Mutating a minibinder against an SRPBCC family protein

The target was an SRPBCC family protein from Bacillaceae.

Target sequence: MRNSINFTYTTKINAPIEEVWSFFSSATNLSKITQFPQVNIVSDPRTMEGNKIEMVLSFGWIKMKWVSLIRDVQKPNQFVDDGIKLPFPFIQWSHVHAFSQTGNTTLMEDHVVCKSVLPNFMIKPILNGMFKGREKALHTHFKSF

Starting binder sequence: LFAAILAAFPNDDKLAKALVEYGEKEGASPEEIKEALELLKFVSPEEREELYEKLKERLKENQ

The two are predicted to dock like this:
Amino acid sequence: MRNSINFTYTTKINAPIEEVWSFFSSATNLSKITQFPQVNIVSDPRTMEGNKIEMVLSFGWIKMKWVSLIRDVQKPNQFVDDGIKLPFPFIQWSHVHAFSQTGNTTLMEDHVVCKSVLPNFMIKPILNGMFKGREKALHTHFKSF
Amino acid sequence: LFAAILAAFPNDDKLAKALVEYGEKEGASPEEIKEALELLKFVSPEEREELYEKLKERLKENQ
């Protein structure tokens, strides 16, 4: 039986939604600020309906391929990233990126539905660590008051 | 081959050893297990011991 999980992560970004959307409109921007794993975008990086973003993730000497199909683009509030080629242990990946603005800040919500070979108690901390790491990188990039 | 995978981690990394055993029982390839082991780098040190105990219990249940 495959393990399925719904995972949500919320990041508060000190920037207006148009600036945040512009940042996420190219996968290259996030890859440049991501220290671990190293991410190399080897395709058209644009967040455009129907685009397949091909990524090579490097964990030191281990490289993993991740291919995402972009759909349901609703600028500046949402896009969806469906995993069509995934590294083990992931079998299925659907990731909603949602943005809303409150005052001068943007609330970013990540809603992930995925299936994996590993038990959910293993996947939850892995996902939390991944998104916490992304939150730190975004805060460093956008920290301006 | 799996011994070489484990040599990339500290000798006392119980969680990594348990994950290798779990992956072997699930029929994962050596490459797949290496990928899963890299994901453990996202798990905080505090959480690693709890995950080890849970994975160890899961291995007993798969008997």

All structures and binding outcomes here were predicted by computation, and none was measured.

1. The first variant carried E35D. In the binder's third helix, E35 lay against target M64 and hydrogen-bonded to the backbone of target F88. As a result of the mutation, predicted affinity decreased. The variant could not be placed reliably on the target. Aspartate keeps the charge but is one carbon shorter, so it may have fallen short of the backbone while offering M64 less nonpolar surface.

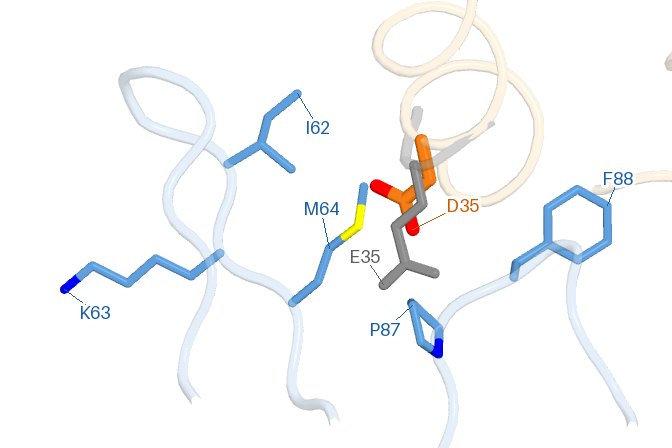
E35D is shown near target M64 and F88, with the old side chain gray, the new one orange and target residues blue. The close-ups each come from a single predicted structure, whose polar contacts are dashed; some don't hold up in repeat predictions, and the text doesn't count them.

2. This variant combined L15K, F42L and L51E. L15, in the second helix, touched target M122; F42, in the third, met target F36, P37, F59, I126, G129 and M130; and L51, in the fourth, met target F121, M122 and P125. The reading on these mutations was a large loss in predicted affinity. No dependable binding geometry emerged. Charges beside a nonpolar surface and the removal of a broadly engaged ring were all plausible causes.

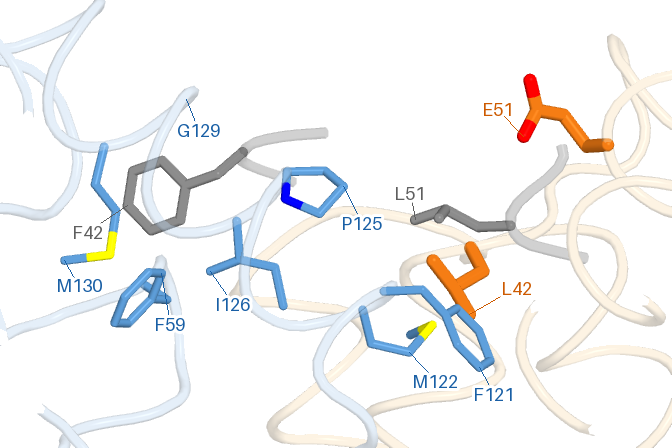
F42L and L51E are laid onto the earlier design's pose, near target F59, F121, M122 and I126.

3. Consider K41R, L51M and R58A. Binder K41 touched target F36, L51 lay on target F121, M122 and P125, and R58, in the fourth helix, reached target P119 and F121. Together the mutations left predicted binding about the same. R41 kept F36, M51 kept M122 and P125, and A58 fell out of contact. Elsewhere the binder gained contacts with target F88, M122 and P125 and lost those with V117 and L118, so the changes may have offset one another. The starting design remained the incumbent.

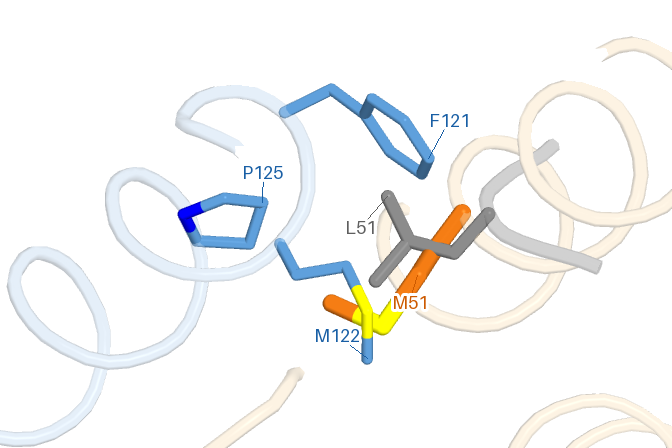
L51M is shown with target F121, M122 and P125.

4. L15K was paired with K41L, altering the binder residues that touched target M122 and F36, respectively. As a result, predicted affinity fell sharply. The model gave no trustworthy arrangement of the complex. As in variant 2, a lysine stood where leucine had met methionine, which cast suspicion on L15K without excluding a cost from K41L.

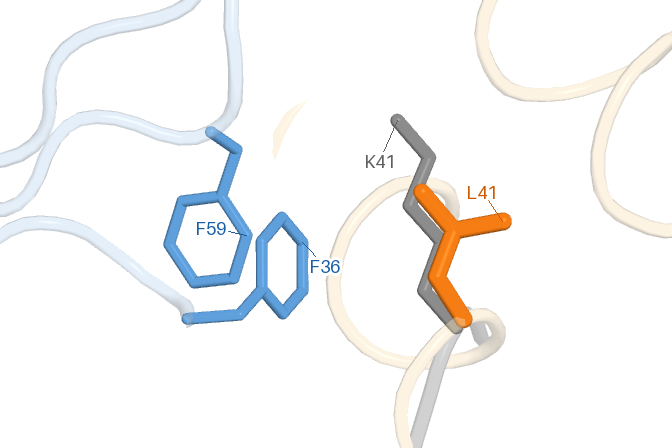
K41L is laid onto the earlier design's pose, beside target F36 and F59.

5. This variant joined L15K, E35Y and L55M. L15 touched target M122, E35 met target M64 and the F88 backbone, and L55, in the fourth helix, lay against target F121 and M122. The assessment was a loss in predicted affinity. Placement on the target was again uncertain. Every variant containing L15K had fared poorly, so the effects of tyrosine at 35 and methionine at 55 could not be read separately.

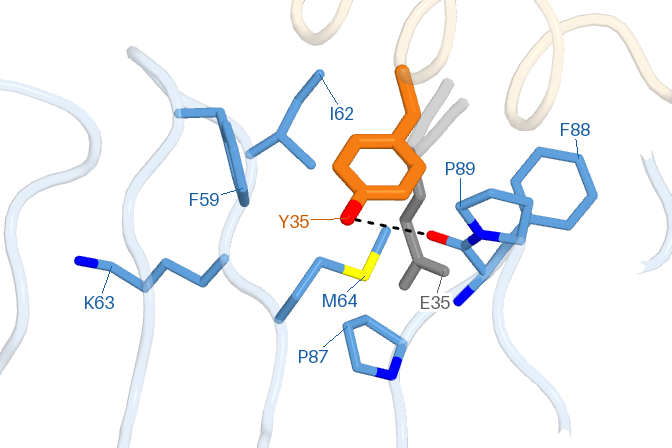
E35Y is shown among target I62, M64, F88 and P89.

6. Consider E35I, which replaced the glutamate that touched target M64 and hydrogen-bonded to the F88 backbone. It greatly improved predicted binding, and the variant became the incumbent. I35 nestled among target I62, M64 and F88. Binder L19, L39 and E47 gained target M122, F59 and P125, respectively, while contacts with target V117 and L118 disappeared. The hydrogen bond was evidently dispensable. A compact nonpolar side chain probably suited these greasy neighbors better than either acid, since burying a charge means stripping away its water.

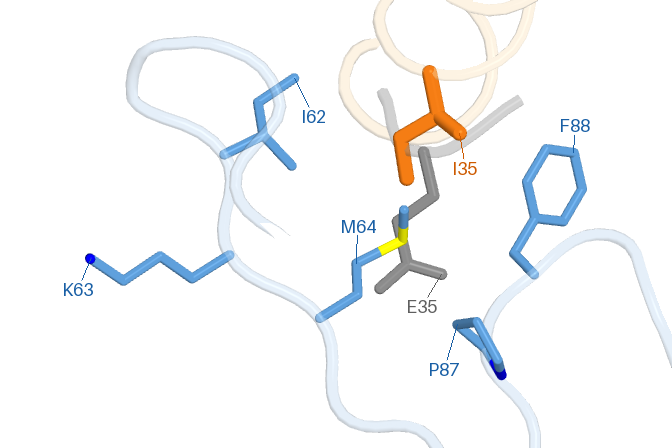
E35I is shown with target I62, M64 and F88.

7. K34N changed a third-helix lysine that only grazed target W61 and I62. After this mutation, predicted affinity held. N34 still brushed I62, which suggested that one marginal contact had been exchanged for another. The incumbent was retained.

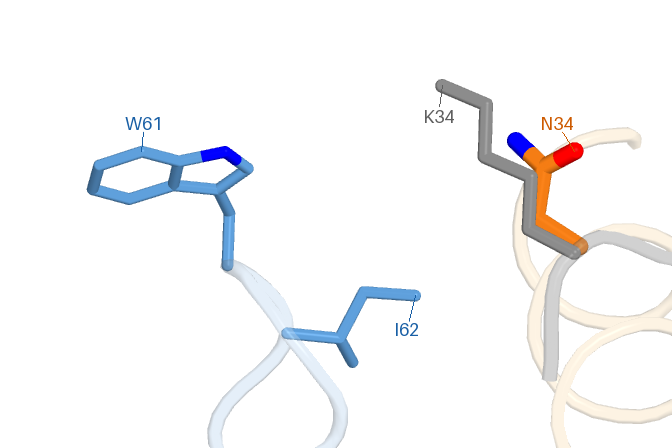
K34N is shown beside target W61 and I62.

8. This variant carried E32Y, K34A and K54M. In the third helix, E32 touched target F88 and K34 skimmed target W61 and I62; in the fourth, K54 touched target F121. The reading was a loss in predicted affinity. Y32 kept F88, M54 kept F121 and A34 lightly touched I62, so the contacts did not explain the decline. Making these positions less polar had brought no new partners.

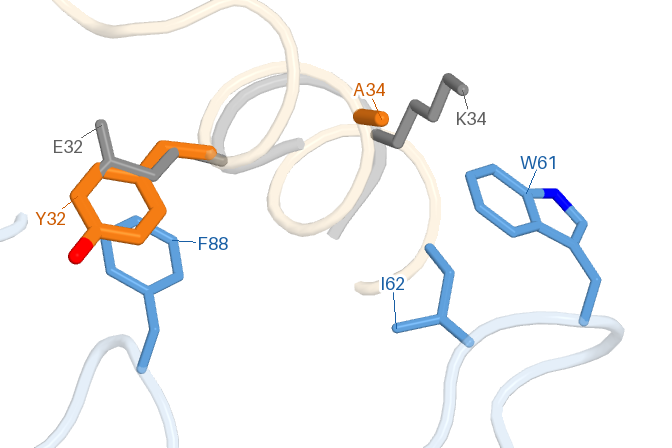
K34A and E32Y are shown with target W61, I62 and F88.

9. Consider A36W, L39E and V43I. In the third helix, A36 lightly touched target F88 and L39 lay among target F59, P89 and I126; V43, in the following loop, met target P125 and I126. The combination greatly worsened predicted binding. No reliable complex was obtained. A carboxylate among nonpolar residues was a likely cause, although tryptophan might also have crowded a space that had held only alanine.

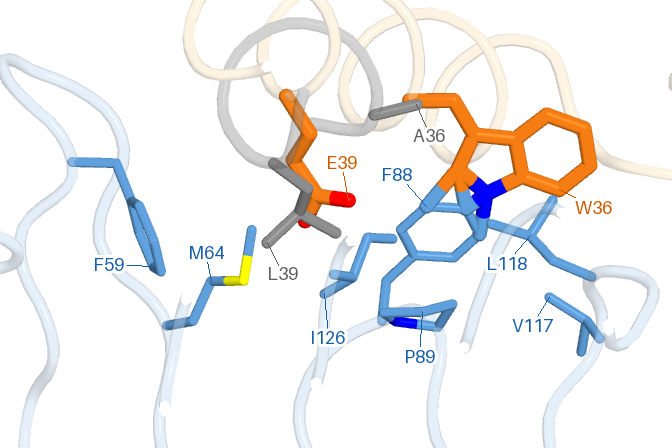
L39E and A36W are shown near target F59, F88, P89 and I126.

10. K41L was made alone, at the third-helix lysine that rested against target F36. As a result, predicted affinity decreased. L41 still touched F36, so the contacts offered no explanation. The longer lysine may have been better able to lay its carbon chain along the ring while keeping a polar tip in water.

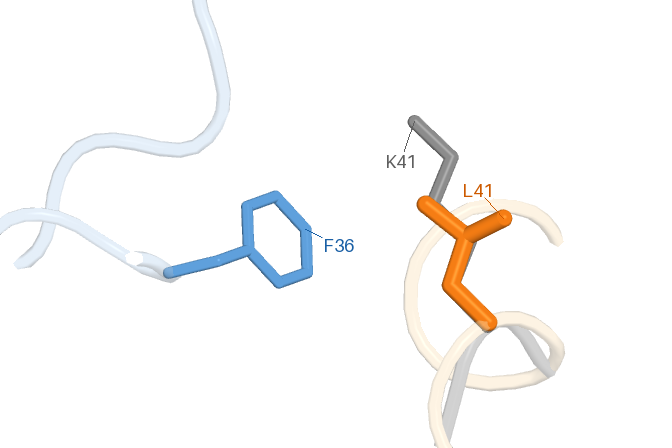
K41L is shown against target F36.

11. This variant combined Y22V, E32M and R58L. Y22, in the second helix, touched target P119, while E32 touched target F88 and R58 touched target F121. The assessment was no real difference in predicted affinity. M32 and L58 kept their partners, V22 no longer reached the target, and binder L19 lost target M122. The lost contacts were perhaps minor, or were balanced by the other mutations. The incumbent stood.

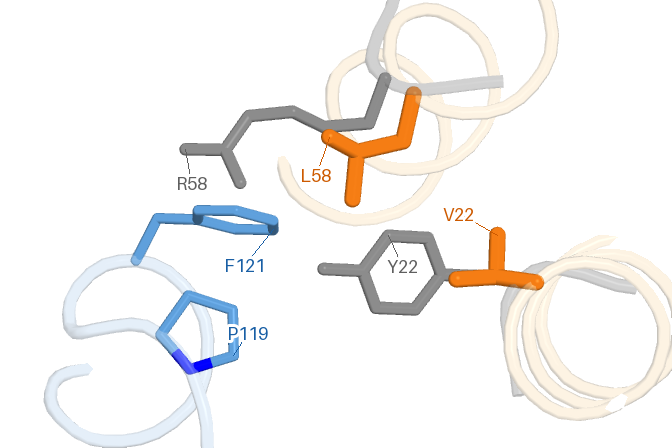
R58L and Y22V are shown with target P119 and F121.

12. Consider E32D, which shortened the binder glutamate lying against target F88. It left predicted binding essentially unchanged and was not carried forward. D32 still reached F88. The same substitution had been costly at position 35, which suggested that position 32 depended much less on side-chain length.

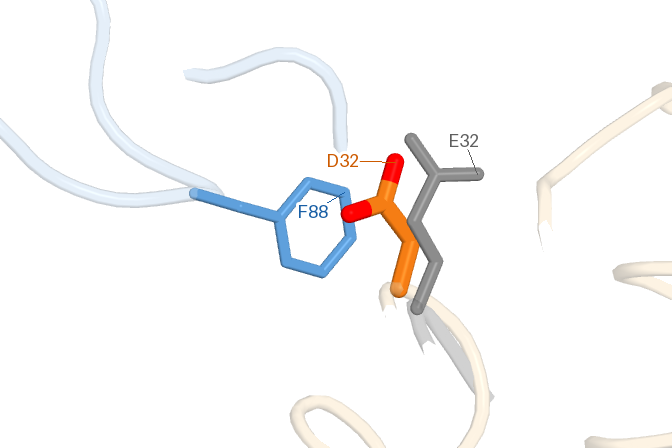
E32D is shown beside target F88.

13. E32Q was paired with L51M. In the incumbent, E32 touched target F88 and L51 touched target F121 and M122. As a result of the pair, predicted affinity increased, and this variant became the incumbent. Q32 kept F88, while M51 spanned F121, M122 and P125. A flexible methionine may have followed this surface more closely, and glutamine removed a charge beside an aromatic ring. Neither could take sole credit, particularly as L51M had accompanied no net gain in variant 3.

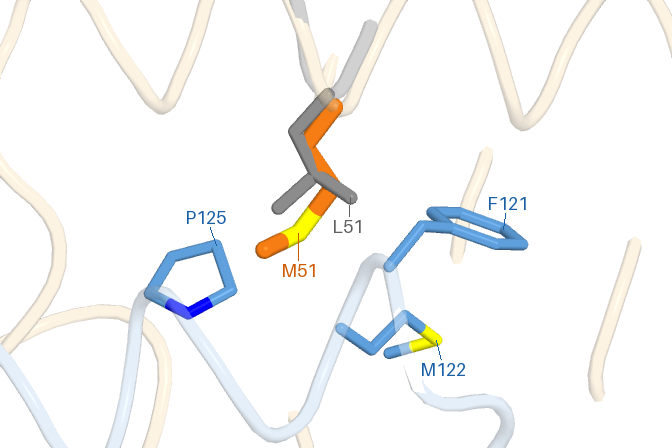
L51M is shown with target F121, M122 and P125.

14. This variant carried E38D and L39K, neighbors in the third helix. E38 touched target F59, and L39 met target F59, P89 and I126. The reading was a large loss in predicted affinity. The binder's position could not be modelled with confidence. Both charges tried at 39 had now accompanied large losses, consistent with a site that needs a nonpolar residue, although neither was tested alone.

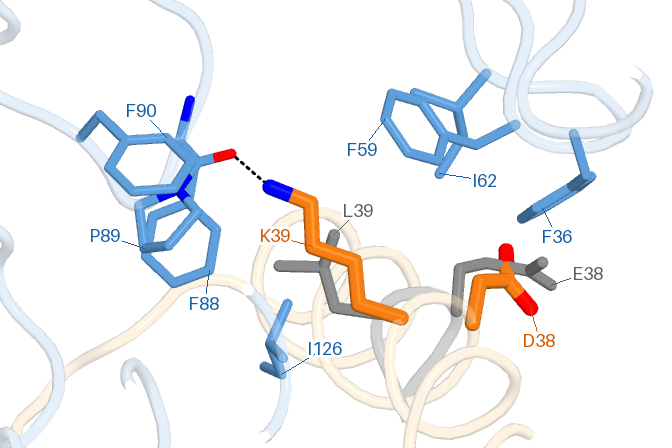
L39K and E38D are shown among target F59, F88, P89 and I126.

15. Consider K34L and L55W. Binder K34 grazed target I62, and L55 rested on target F121. The pair greatly worsened predicted binding. L34 made fuller contact with I62 and W55 reached both F121 and M122, while binder E47 lost target P125. The added contacts thus did not account for the result. One possibility was that the bulky tryptophan disturbed the seating of the fourth helix.

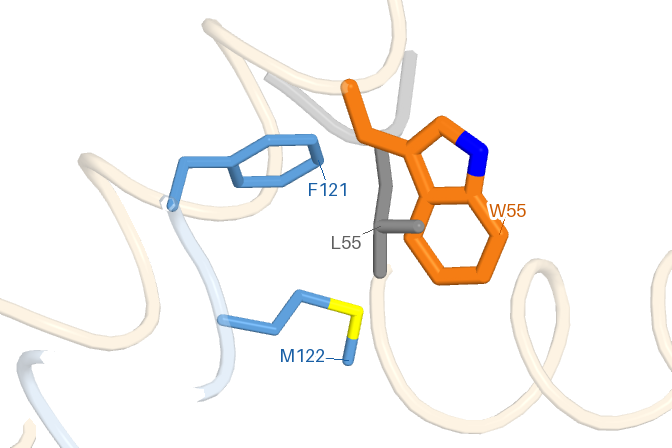
L55W is shown with target F121 and M122.

16. This variant joined A4K, A28F and K34E. A4, in the first helix, and A28, in the loop before the third, had no persistent contact with the target, while K34 brushed target I62. As a result of these mutations, predicted affinity increased, and the variant became the incumbent. F28 lay against target F88, V117 and L118; E34 met target W61 and I62 and hydrogen-bonded to W61; and K4 just reached W61. Binder E31 gained target I62, Y22 touched target P119, and R58 shifted from target F121 to P119. The new ring and hydrogen bond plausibly extended the interface, but their contributions were not separated.

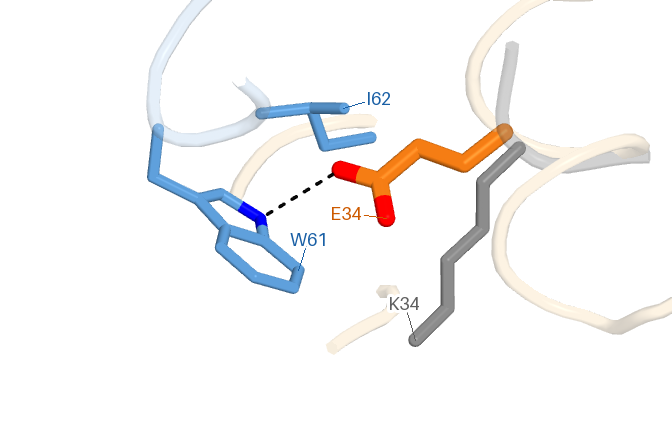
K34E is shown with target W61 and I62.

17. K41Y was paired with E47D. Binder K41 touched target F36, and E47, in the fourth helix, touched target P125. The assessment was little or no change in predicted affinity, and the incumbent was kept. Both contacts survived. Like lysine and arginine, but unlike leucine, tyrosine offers a long side chain with a polar end, which may be what position 41 preferred.

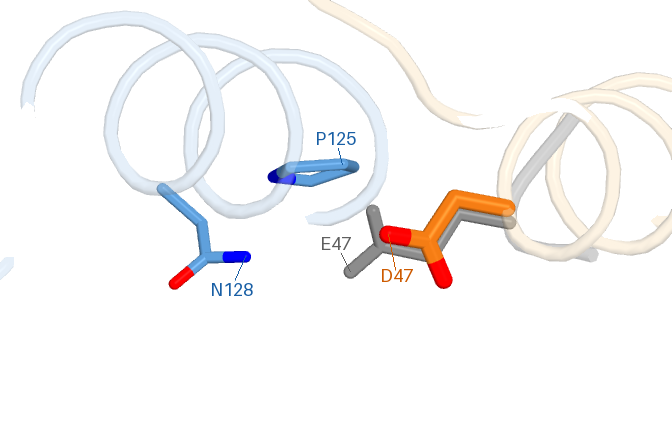
E47D is shown near target P125 and N128.

18. Consider E47N and M51Y. Binder E47 touched target P125, and M51 covered target F121, M122 and P125. Together the mutations made predicted binding much worse. N47 left the interface and Y51 retained only P125. Binder E34 also lost its hydrogen bond to target W61, and V43 lost target I126. A rigid ring may have fitted poorly where leucine and methionine had served, shifting the binder, though E47N could have contributed.

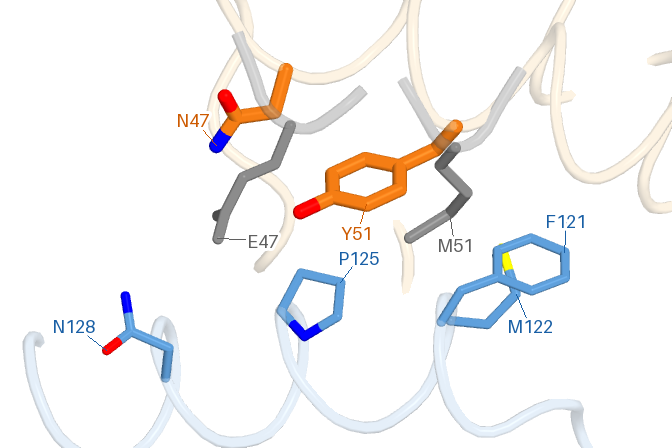
M51Y and E47N are shown with target F121, M122, P125 and N128.

19. N11P changed a binder loop residue that made no lasting contact with the target. After this mutation, predicted affinity held, and the incumbent was retained. P11 also stayed clear of the target, and the loop apparently tolerated proline's restricted backbone.

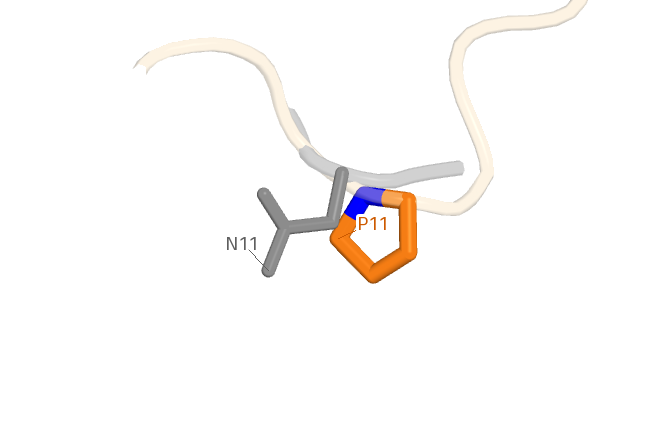
N11P is shown with no target residue close enough to be drawn.

The best design was variant 16, carrying A4K, A28F, E32Q, K34E, E35I and L51M. Its interface was modelled with confidence, and its predicted binding was far better than that of the starting design.

Final binder sequence: LFAKILAAFPNDDKLAKALVEYGEKEGFSPEQIEIALELLKFVSPEEREEMYEKLKERLKENQ

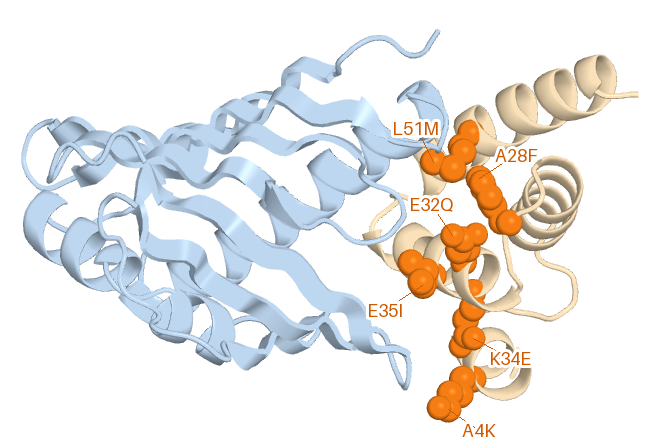
The whole final complex is shown with the target pale blue, the binder pale orange and the side chains that differ from the start as orange spheres.

The predictions favored a largely nonpolar interface carried by the binder's third and fourth helices. The clearest preference was for a compact hydrophobic residue, isoleucine, at binder position 35, against target I62, M64 and F88. The best design also kept L39 against target F59, P89 and I126, F42 against target F36, I126, G129 and M130, and V43 against target P125 and I126. Methionine at 51 and leucine at 55 suited the target patch formed by F121, M122 and P125.

Around this core, the predictions favored a long, polar-ended residue at binder position 41. They also supported, though only in combination with other mutations, an aromatic ring at 28 for target F88, V117 and L118, glutamate at 34 for target W61, and glutamine at the fairly tolerant position 32. They disfavored aspartate at 35 and leucine at 41 and, on the evidence of combined mutations, charges at 15, 39 and 51 and large rings at 36, 51 and 55.